# Reading a nanobody's interface with a YolD-like protein, one substitution at a time

The target is a YolD-like family protein from Bacillus, possibly one domain of the longer sequence.

Target sequence: MKFILPEHNEALRQLHLAKKIERLVLSPEQLEEFEYTIATAMSEDLALNFDLFDNRFVREITGKVGYVDHLRKEFKVKDDRGDTNFIRFADILNVKTP

The binder is a nanobody, a single antibody domain that reaches its target mainly through three loops, CDR1, CDR2 and CDR3.

Starting design: EVQLQASGGGLVQAGGSLRLSCAASRSILSLYDFGWYRQAPGKQRELVASINSNGNTYYPDSVKGRFAISRDNAENTVYLQMNSLKPEDTAVYYCNTWNLGGREFWGQGTQVTVSS

The two are predicted to dock like this:
């Protein structure tokens, strides 16, 4: 078994991005629930807690969505520490209010 | 799933105005980009206005200065204000959007007819 980090090679990065589309293909109901939760939080200026796929484990980010980029398929999220995080749609495993 | 309902089409004389509405079935306008397209018989469907989730707009030269897209997130509605209408604006007008998963949704068309 060979070890390959997804970000080390442009061709592998493109393939990795394509395969992450499957991560966003949730049931229609789950996707709608996430969308409603996110849209509501943005309109009310509320923070969200995201569970994210991060290679081999789940990573958690809490913050406010400031920008939605449909071309890059990502959210710009400012976390509790004031740091900017770019969250890919395909990496979202769960989202909820804190 | 998102359902879009377009309305406001009709018959108007050249130089007149119409406002089209595109009502979305869910409270999701803050997440989505929206577009208005038109298609005349025998022609390709063409984009006439778009608005992204951050409020930035785009218009092709053929309608710039005459058409204005806007949205009202509280009403879940996107509008197309069409001023100084010309006979060449006659077409079926459609609104569309995309969800986060990339699935495209289209409203039913509304006919706009501009008489000379």
């Amino acid at each position: 078994m060979k070890f390959i980090l997804p970000e080390h090679n442009e061709a592998l990065r493109q393939l990795h991005l394509a395969k992450k589309i499957e991560r966003l293909v949730l049931s229609p109901e789950q996707l709608e629930e996430f969308e409603y939760t996110i849209a509501t939080a943005m309109s009310e200026d509320l923070a969200l807690n995201f569970d994210l796929f991060d290679n081999r484990f789940v990573r958690e980010i809490t913050g406010k969505v400031g920008y939605v980029d449909h071309l890059r398929k990502e959210f710009k999220v400012k976390d509790d520490r004031g740091d900017t995080n770019f969250i890919r749609f395909a990496d979202i495993l769960n989202v909820k209010t804190p | 799933e998102v359902q879009l309902q377009a309305s406001g089409g009709g018959l108007v004389q050249a130089g007149g105005s119409l406002r089209l509405s595109c009502a979305a079935s869910r409270s999701i306008l803050s997440l989505y980009d929206f577009g208005w397209y038109r298609q005349a018989p025998g022609k390709q469907r063409e984009l006439v206005a778009s608005i992204n989730s951050n409020g930035n707009t785009y218009y092709p030269d053929s309608v710039k200065g005459r058409f204005a897209i806007s949205r009202d997130n509280a009403e879940n509605t996107v509008y197309l204000q069409m001023n100084s209408l010309k006979p060449e604006d006659t077409a079926v007008y459609y609104c569309n959007t995309w969800n986060l998963g990339g699935r495209e949704f289209w409203g039913q068309g509304t006919q706009v007819t501009v008489s000379s």

Binder residues are numbered straight along the chain, not by an antibody scheme. Every structure and every outcome below comes from computation; nothing here has been measured.

## The site on the target

The nanobody sits against a helical surface with a strand edge beside it. The target's helices supply acidic residues (E32, E33, E35) and greasier ones (L31, I38, A39, M42, F89), along with Y36 and S43. Its strands add Y67, V68 and F75, and a loop offers H70.

In the starting model, CDR1 does much of the work. The binder's R26 pairs with the target's E32, its L31 lies over I38, A39 and F75, its Y32 meets E35, and its D33 rests on H70. From CDR2, N54 reaches Y67. From CDR3, L100 sits against F75 and F89 while its backbone hydrogen-bonds to E35. Each round below changes the working design, meaning the best design so far.

## CDR1 facing E35

Q: The first round makes a single substitution in CDR1, Y32→V. Is it a favourable change for binding the target?

A: No, it is predicted to be unfavourable, and the working design stays as it was. Y32 hydrogen-bonds to the target's E35 and packs against it. With valine, the model does not settle on a reliable pose, so no replacement contacts can be read. A likely reason is that valine is smaller and has no side-chain group able to hydrogen-bond with E35.

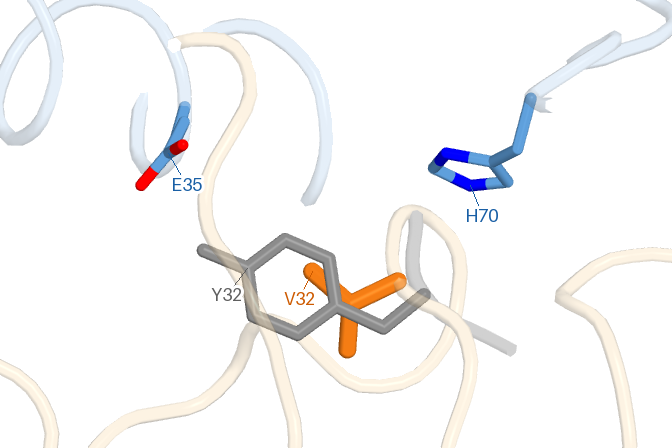
Y32→V beside the target's E35 and H70, with the old side chain in gray, the new one in orange and the target's residues in blue. The close-ups each come from a single predicted structure, whose polar contacts are dashed; the text follows the consensus of the predictions, so the two can differ.

Q: How does a variant with L31→M in CDR1 and L100→K in CDR3 bind, compared with the working design?

A: It is predicted to bind far more weakly, so neither substitution is kept. The binder's L31 packs on E35, I38, A39 and F75, and its backbone hydrogen-bonds to H70. L100 covers F75 and F89 as well as E35. The variant's placement is too uncertain to show what becomes of these contacts. Lysine's charge probably sits poorly against two phenylalanines, but the round cannot separate its effect from methionine's.

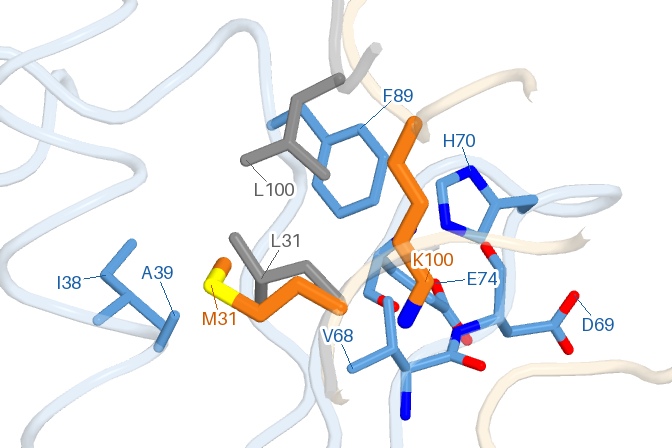
L31→M and L100→K, with the variant laid onto the earlier design's pose, near the target's I38, A39, V68, H70 and F89.

Q: Would R26→N and Y32→F, both in CDR1, be expected to destabilise the complex?

A: Yes, the complex is likely destabilised, and the working design is unchanged. R26 forms a salt bridge with the target's E32, packs on it and hydrogen-bonds to its backbone; Y32 hydrogen-bonds to E35. No dependable pose emerges for the pair of changes. Asparagine has no charge to offer E32, and phenylalanine has no hydroxyl for E35, so weaker pairing with the acidic helix is a reasonable inference. Which loss matters more is unknown.

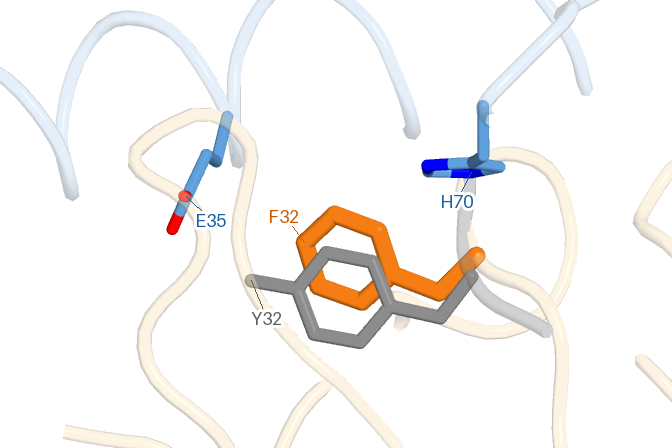
Y32→F beside the target's E35 and H70.

## CDR1 along A39, M42 and S43

Q: S30→R and F34→V both fall in CDR1. Are they, together, a favourable change?

A: Yes, the pair is predicted to be favourable, and both substitutions are carried forward. S30 only grazes the target's A39, whereas R30 packs on A39 and M42 and hydrogen-bonds to S43. Arginine's greater length probably accounts for that wider reach. Position 34 has no steady target contact before or after. Nearby, R26 gives up its hydrogen bond to E32's backbone but adds a salt bridge with E33, and both R26 and I28 now pack on Y36. The gain belongs to the pair, since neither substitution is tested alone.

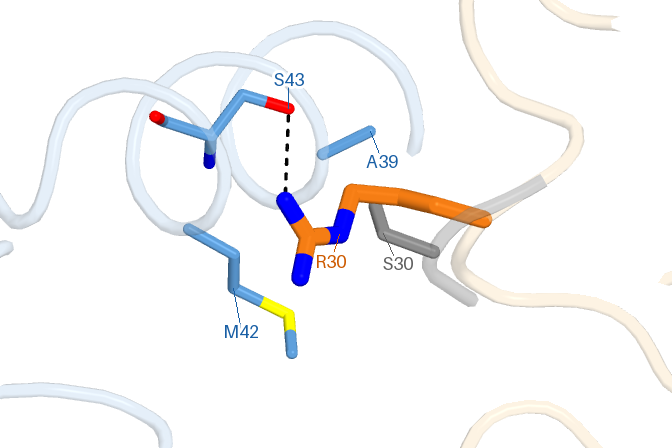
S30→R beside the target's A39, M42 and S43.

Q: How does the variant with R30→F in CDR1 and N54→D in CDR2 bind, compared with the working design?

A: Much more weakly, according to the prediction, so R30 and N54 remain. R30 holds the contacts just described. N54 packs on the target's Y67, hydrogen-bonds to it and also hydrogen-bonds to V68's backbone. The modelled variant has no trustworthy pose in which to look for substitutes. Phenylalanine cannot make a side-chain hydrogen bond to S43, which may contribute, though the aspartate could matter as much.

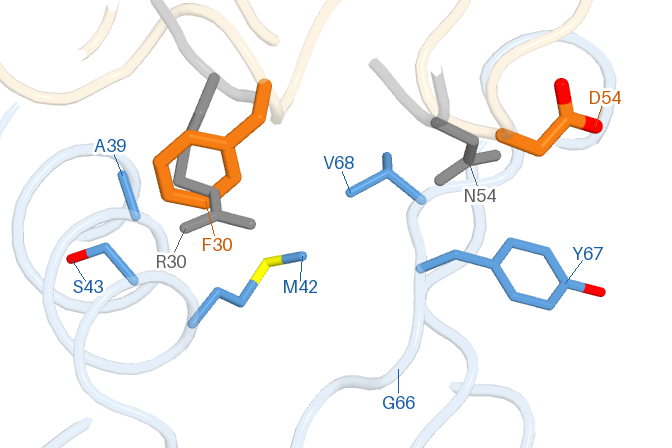
R30→F and N54→D near the target's A39, M42, S43, Y67 and V68.

## CDR2 over Y67 and V68, with its neighbours

Q: Four substitutions come together here: I28→T in CDR1, S53→T and N54→R in CDR2, and L100→Y in CDR3. Would they be expected to destabilise the complex?

A: Yes, the complex is likely to be strongly destabilised, and none of the four is kept. Some contacts improve: T53 packs on the target's V68 and hydrogen-bonds to its backbone, the binder's N99 engages E35, and its R103 pairs with E32. Others go. R54 still packs on Y67 but lacks N54's hydrogen bonds, T28 touches A39 instead of E35 and Y36, and R26 loses its salt bridge with E33. Y100 packs on the target's L31, F75 and F89, yet the backbone hydrogen bond to E35 disappears. Tyrosine's extra bulk may disturb CDR3, but the contacts do not explain so large a drop.

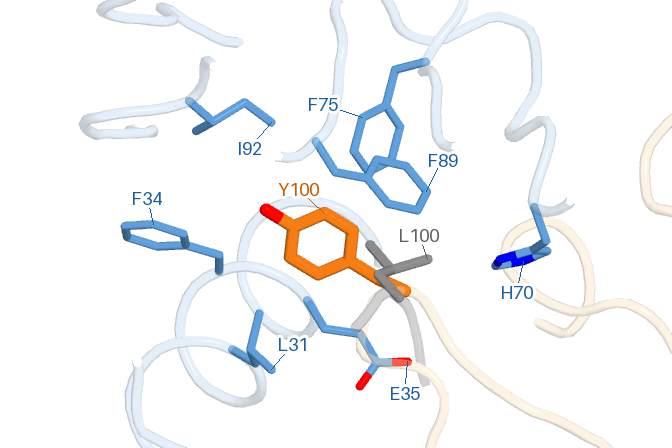
L100→Y near the target's L31, E35, H70, F75 and F89.

Q: Is the combination of Y32→F in CDR1 and S53→T in CDR2 favourable for binding?

A: No, it is predicted to be clearly unfavourable, by a large margin, and the working design stands. F32 still packs on the target's E35 but no longer hydrogen-bonds to it, as expected without the hydroxyl. T53 gains a hydrogen bond to V68's backbone, while the neighbouring N54 loses its hydrogen bonds to Y67 and to that same backbone. The missing E35 bond is a plausible cause, although the round does not isolate it from the rearrangement in CDR2.

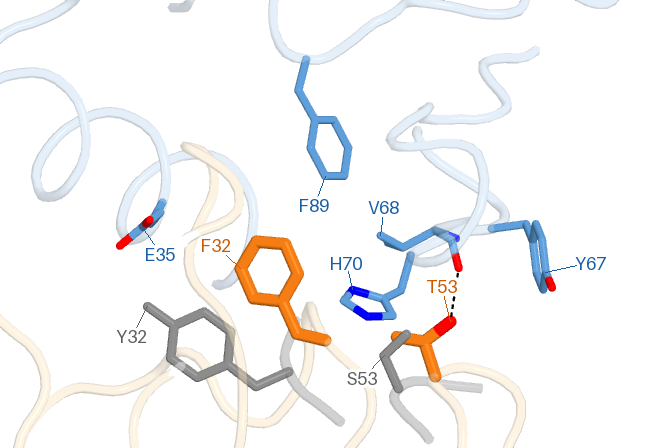
Y32→F and S53→T near the target's E35, Y67, V68 and H70.

Q: How does a variant with R30→V and Y32→R in CDR1, plus N54→D and N56→S in CDR2, compare with the working design?

A: It is predicted to bind more weakly, so all four original residues stay. V30 keeps the packing on A39 and M42 but not the hydrogen bond to S43. R32 replaces tyrosine's contacts with a salt bridge to E35. D54 only skims Y67, and position 56 touches nothing steadily in either version. L100 gains packing on the target's L31, while R26 and I28 lose packing on E32 and E35 respectively. Opposite charges do pair at E35, but that apparently does not offset the other losses.

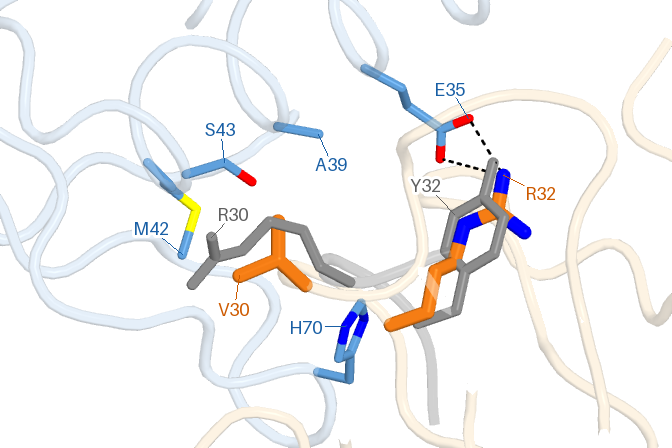
R30→V and Y32→R near the target's E35, A39, M42, S43 and H70.

## CDR3 at F75 and F89, and the far side of CDR2

Q: Would I28→W in CDR1 and L100→V in CDR3 be expected to destabilise the complex?

A: Yes, a large loss of stability is likely, and neither substitution goes forward. I28 packs on the target's E35 and Y36, and L100 on E35, F75 and F89. With both changed, the computed pose is too unsure to interpret. Valine is shorter than leucine and may fill the space beside the phenylalanines less well; tryptophan's much larger ring system could equally be at fault.

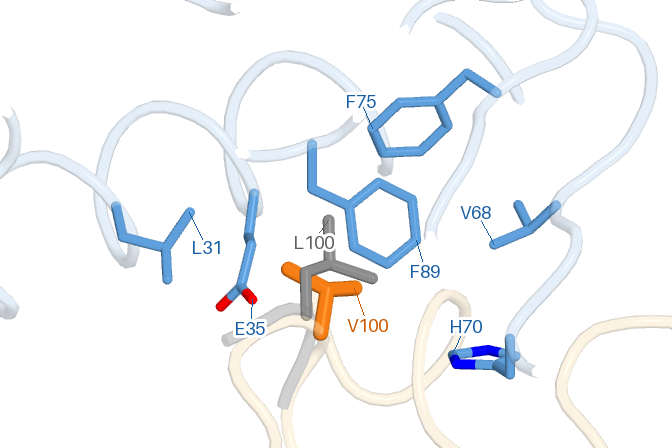
L100→V near the target's L31, E35, F75 and F89.

Q: Is N56→S, a single substitution in CDR2, a favourable change?

A: It is predicted to be neutral, neither helpful nor harmful, and the working design keeps N56. Neither asparagine nor serine makes a steady contact with the target here. That absence probably explains the result: exchanging one small polar residue for another away from the interface leaves the binding surface alone.

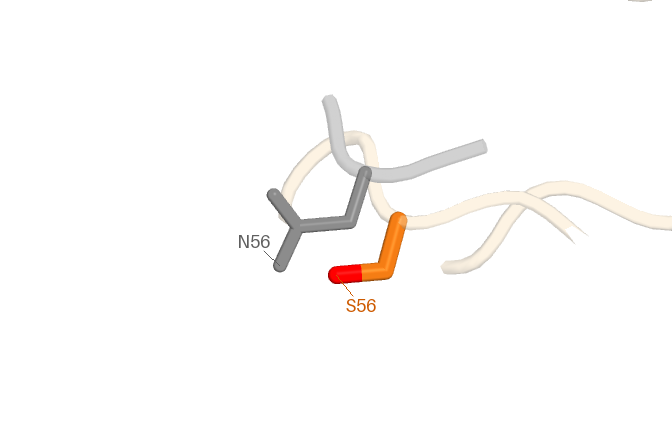
N56→S, with no target residue close enough to be drawn.

## CDR1's outer stretch and the start of CDR3

Q: How does a variant with S27→E, I28→R and L29→I in CDR1, plus S53→T in CDR2, bind compared with the working design?

A: It is predicted to bind more tightly, and all four substitutions are carried forward. R28 keeps the packing on the target's E35 and Y36, extends it to A39 and adds a salt bridge with E35. T53 hydrogen-bonds to V68's backbone. E27 merely brushes A39, and position 29 has no steady contact. There are costs: R26 loses its salt bridge with E32, and R30 its hydrogen bond to S43. A positive charge at 28 plausibly suits this acidic patch, but the improvement is shared by the whole set.

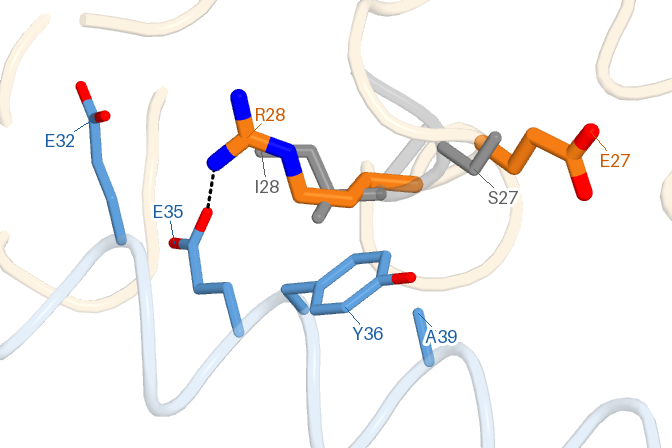
S27→E and I28→R near the target's E32, E35, Y36 and A39.

Q: Would W98→L, a single substitution in CDR3, be expected to destabilise the complex?

A: No, the complex is likely stabilised, and L98 joins the working design. Both tryptophan and leucine lie near the target's H70 without making much of it. The one recorded gain is elsewhere, where T53 now packs on V68. Because this substitution stands alone, the predicted benefit is its own, but the contacts do not really explain it.

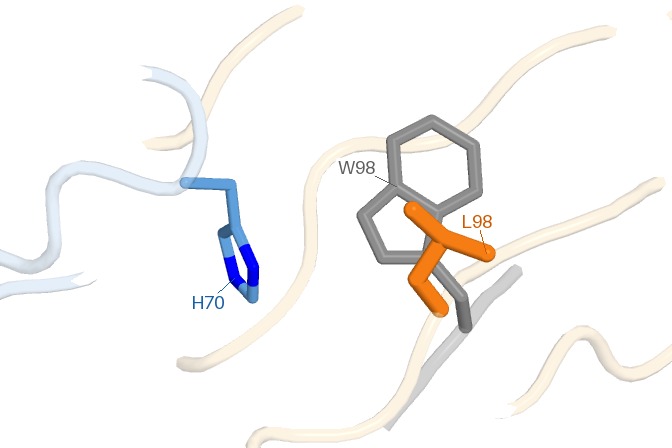
W98→L beside the target's H70.

## The centre of the interface

Q: Is a set of four, Y32→Q and D33→E in CDR1, T53→Y in CDR2 and L100→F in CDR3, favourable for binding?

A: No, it is predicted to be highly unfavourable, and the set is dropped. All four positions touch the target: Y32 at E35, D33 at H70, T53 at V68, and L100 at E35, F75 and F89. The model finds no convincing arrangement for the variant. Tyrosine and phenylalanine are bulkier than the threonine and leucine they replace, so crowding is possible, but no single substitution can be blamed.

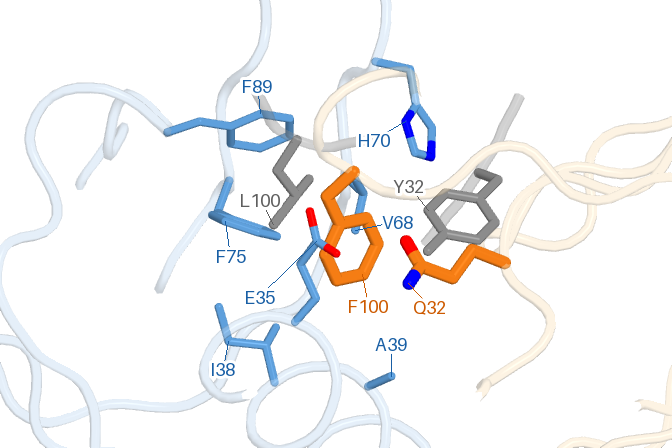
Y32→Q and L100→F near the target's E35, V68, H70, F75 and F89.

Q: How does the variant with R30→Y, Y32→I and D33→S in CDR1, plus N54→T in CDR2, compare with the working design?

A: The prediction is far weaker binding, and the working design is retained. Before the change, R30 packs on A39, M42 and S43, Y32 hydrogen-bonds to E35, D33 lies on H70 and N54 packs on Y67. Afterwards the pose is unreliable, leaving nothing firm to compare. Isoleucine's side chain cannot hydrogen-bond to E35, which may be part of the problem, but the other three changes remain entangled with it.

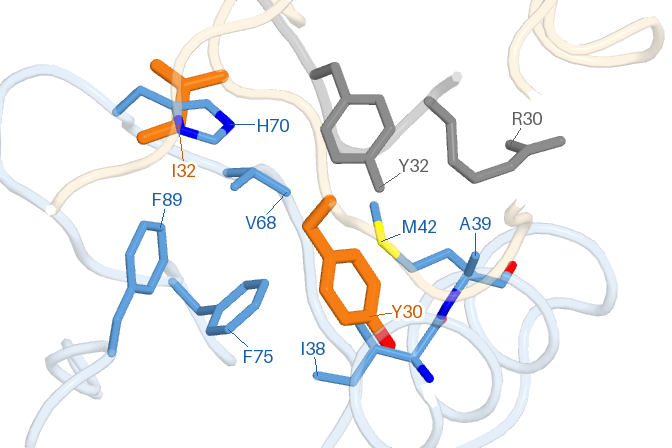
R30→Y and Y32→I, with the variant laid onto the earlier design's pose, near the target's A39, M42, V68, H70 and F75.

Q: Would L31→I and D33→I, both in CDR1, be expected to destabilise the complex?

A: Yes, markedly so, and both original residues stay. Yet many contacts survive. I31 still packs on the target's E35 and A39, adds V68 and keeps its backbone hydrogen bond to H70. I33 packs on H70 and on L15. The whole pose shifts, bringing the binder's Y37 to K19 and its L47 to L15, while N54 hydrogen-bonds to Y67. These gains do not explain the poor outcome. The loss of D33's negative charge beside H70 may matter, but that is only a possibility.

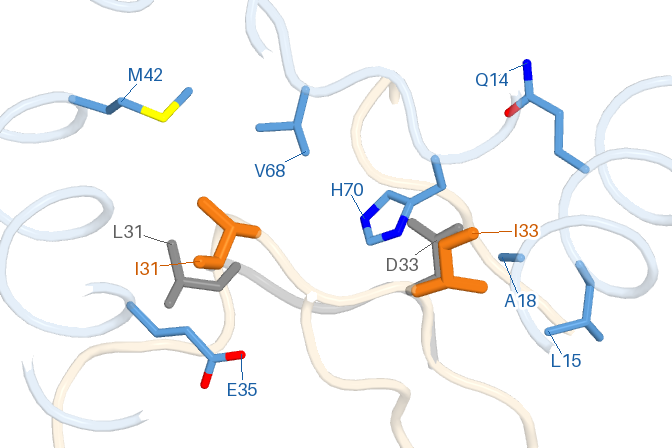
L31→I and D33→I, with the old binder laid onto the new pose, near the target's L15, E35, V68 and H70.

Q: Is L100→D, alone in CDR3, a favourable change?

A: No, it is predicted to be strongly unfavourable, and L100 stays. Leucine packs on the target's E35, F75 and F89, and its backbone hydrogen-bonds to E35. The aspartate variant yields no pose worth relying on. Here the substitution is isolated, and the chemistry is suggestive: a negative charge would replace a greasy side chain next to two phenylalanines and an acidic residue.

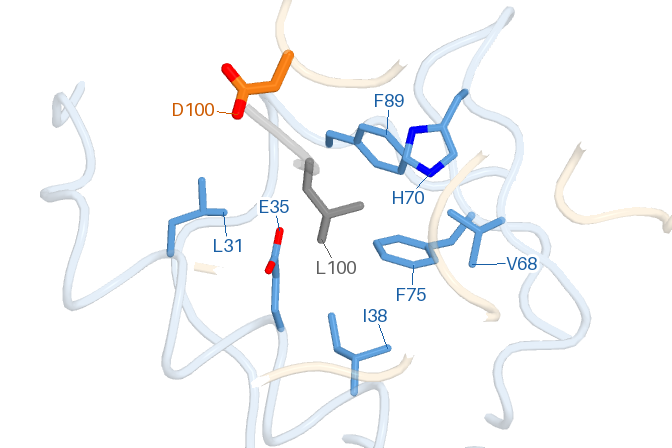
L100→D, with the variant laid onto the earlier design's pose, near the target's L31, E35, F75 and F89.

## Position 28 and the turn of CDR2

Q: How does a variant with R28→I in CDR1 and T53→S in CDR2 bind, compared with the working design?

A: Far more weakly, by prediction, so R28 and T53 are kept. R28 now forms salt bridges with both E32 and E35 of the target. I28 retains the packing on E35, Y36 and A39 but cannot pair with either charge, a likely contributor to the loss. S53 keeps the hydrogen bond to V68's backbone without threonine's packing. R26 regains its salt bridge with E32 and R30 its hydrogen bond to S43, evidently without making up the difference.

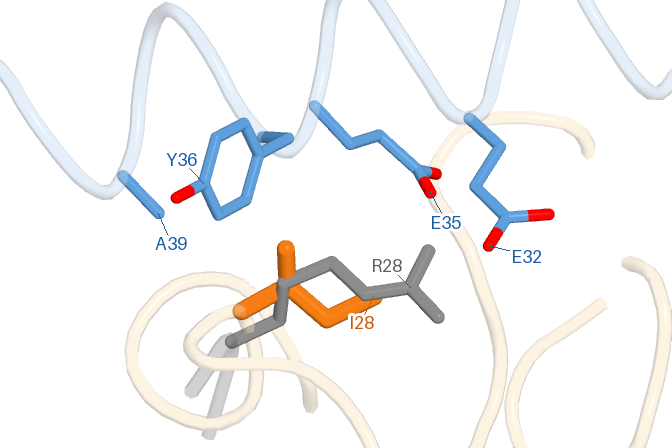
R28→I near the target's E32, E35, Y36 and A39.

Q: Would N54→G and Y58→N, both in CDR2, be expected to destabilise the complex?

A: No, the complex is likely stabilised, and both substitutions enter the working design. N54 packs on the target's Y67, while G54, having no side chain to speak of, is only close by. Position 58 has no steady contact either way. The visible change is therefore a loss, and the contacts do not explain the predicted gain. Nor does the round show which substitution brings it.

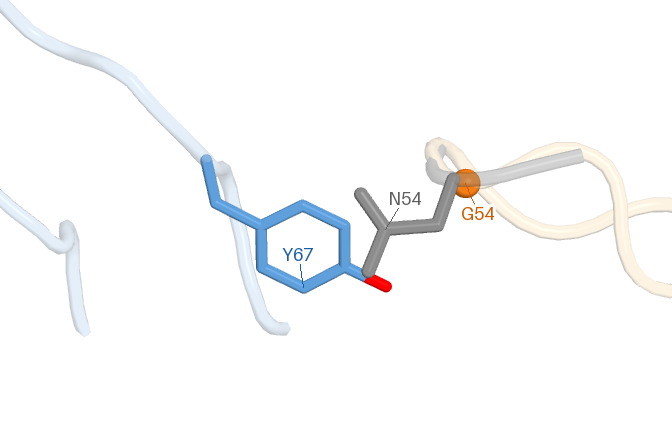
N54→G beside the target's Y67.

Q: Are R28→I in CDR1 and N52→D in CDR2 a favourable pair?

A: No, they are predicted to be unfavourable, and the working design keeps R28 and N52. I28 packs on the target's Y36 and A39 but has neither the salt bridges to E32 and E35 nor the packing on them. Position 52 barely meets Y67 in either form. The binder's V2 and R26 newly pack on E32. Losing the positive charge at 28 again looks like a probable cause, though D52 also adds a negative charge to the binder.

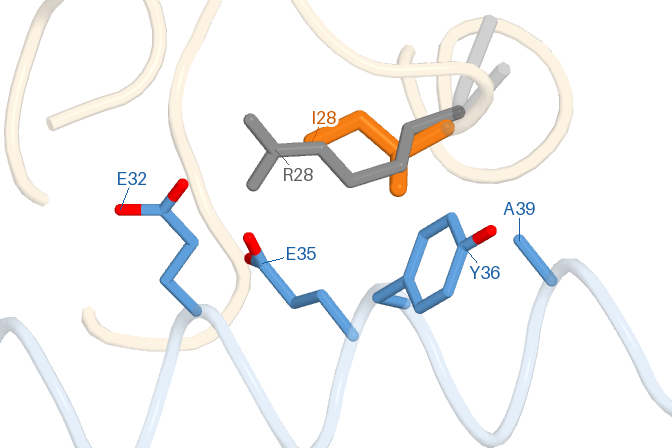
R28→I near the target's E32, E35, Y36 and A39.

## The finished interface

The best design overall is the one carrying N54→G and Y58→N on top of the earlier accepted substitutions. It is predicted to bind far better than the start, and its modelled interface is confident.

Final design: EVQLQASGGGLVQAGGSLRLSCAASRERIRLYDVGWYRQAPGKQRELVASINTGGNTNYPDSVKGRFAISRDNAENTVYLQMNSLKPEDTAVYYCNTLNLGGREFWGQGTQVTVSS

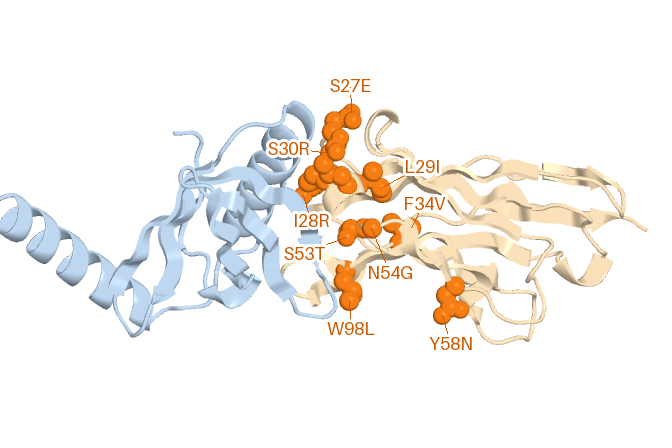
The whole final complex, with the target in pale blue, the binder in pale orange and the side chains that differ from the start as orange spheres.

## What this target wants from a binder

The predictions favor positive charge facing the acidic helix. In the final model, the binder's R28 pairs with E32 and E35, and R26 with E33. Both rounds that return position 28 to isoleucine lose, though each has a companion change. Asparagine at 26 is tried only alongside Y32→F, so the case for R26 is softer.

At 32, tyrosine looks best: it both packs on and hydrogen-bonds to E35. Valine alone is predicted to be worse, and phenylalanine, arginine, glutamine and isoleucine all appear in losing combinations. At 30, arginine, which covers A39, M42 and S43, seems to suit; phenylalanine, valine and tyrosine fare poorly there, always in company.

At 100, the predictions favor leucine against F75 and F89. Aspartate alone is a large setback, and lysine, tyrosine, valine and phenylalanine all sit in heavily losing sets. Charge is the clearest thing to avoid here, and changes of size are risky. L31, over E35 and A39, and D33, on H70, are also best left alone, although neither is tested singly.

In CDR2, a small residue with a hydroxyl at 53 can reach V68's backbone. Threonine adds packing, but it appears in losing as well as winning rounds, so its own value is unsettled. Glycine is accepted at 54 together with Y58→N, which suggests that close packing on Y67 is not essential. Leucine is favored over tryptophan at 98 for reasons the contacts leave open, and position 56 is predicted to take asparagine or serine equally well.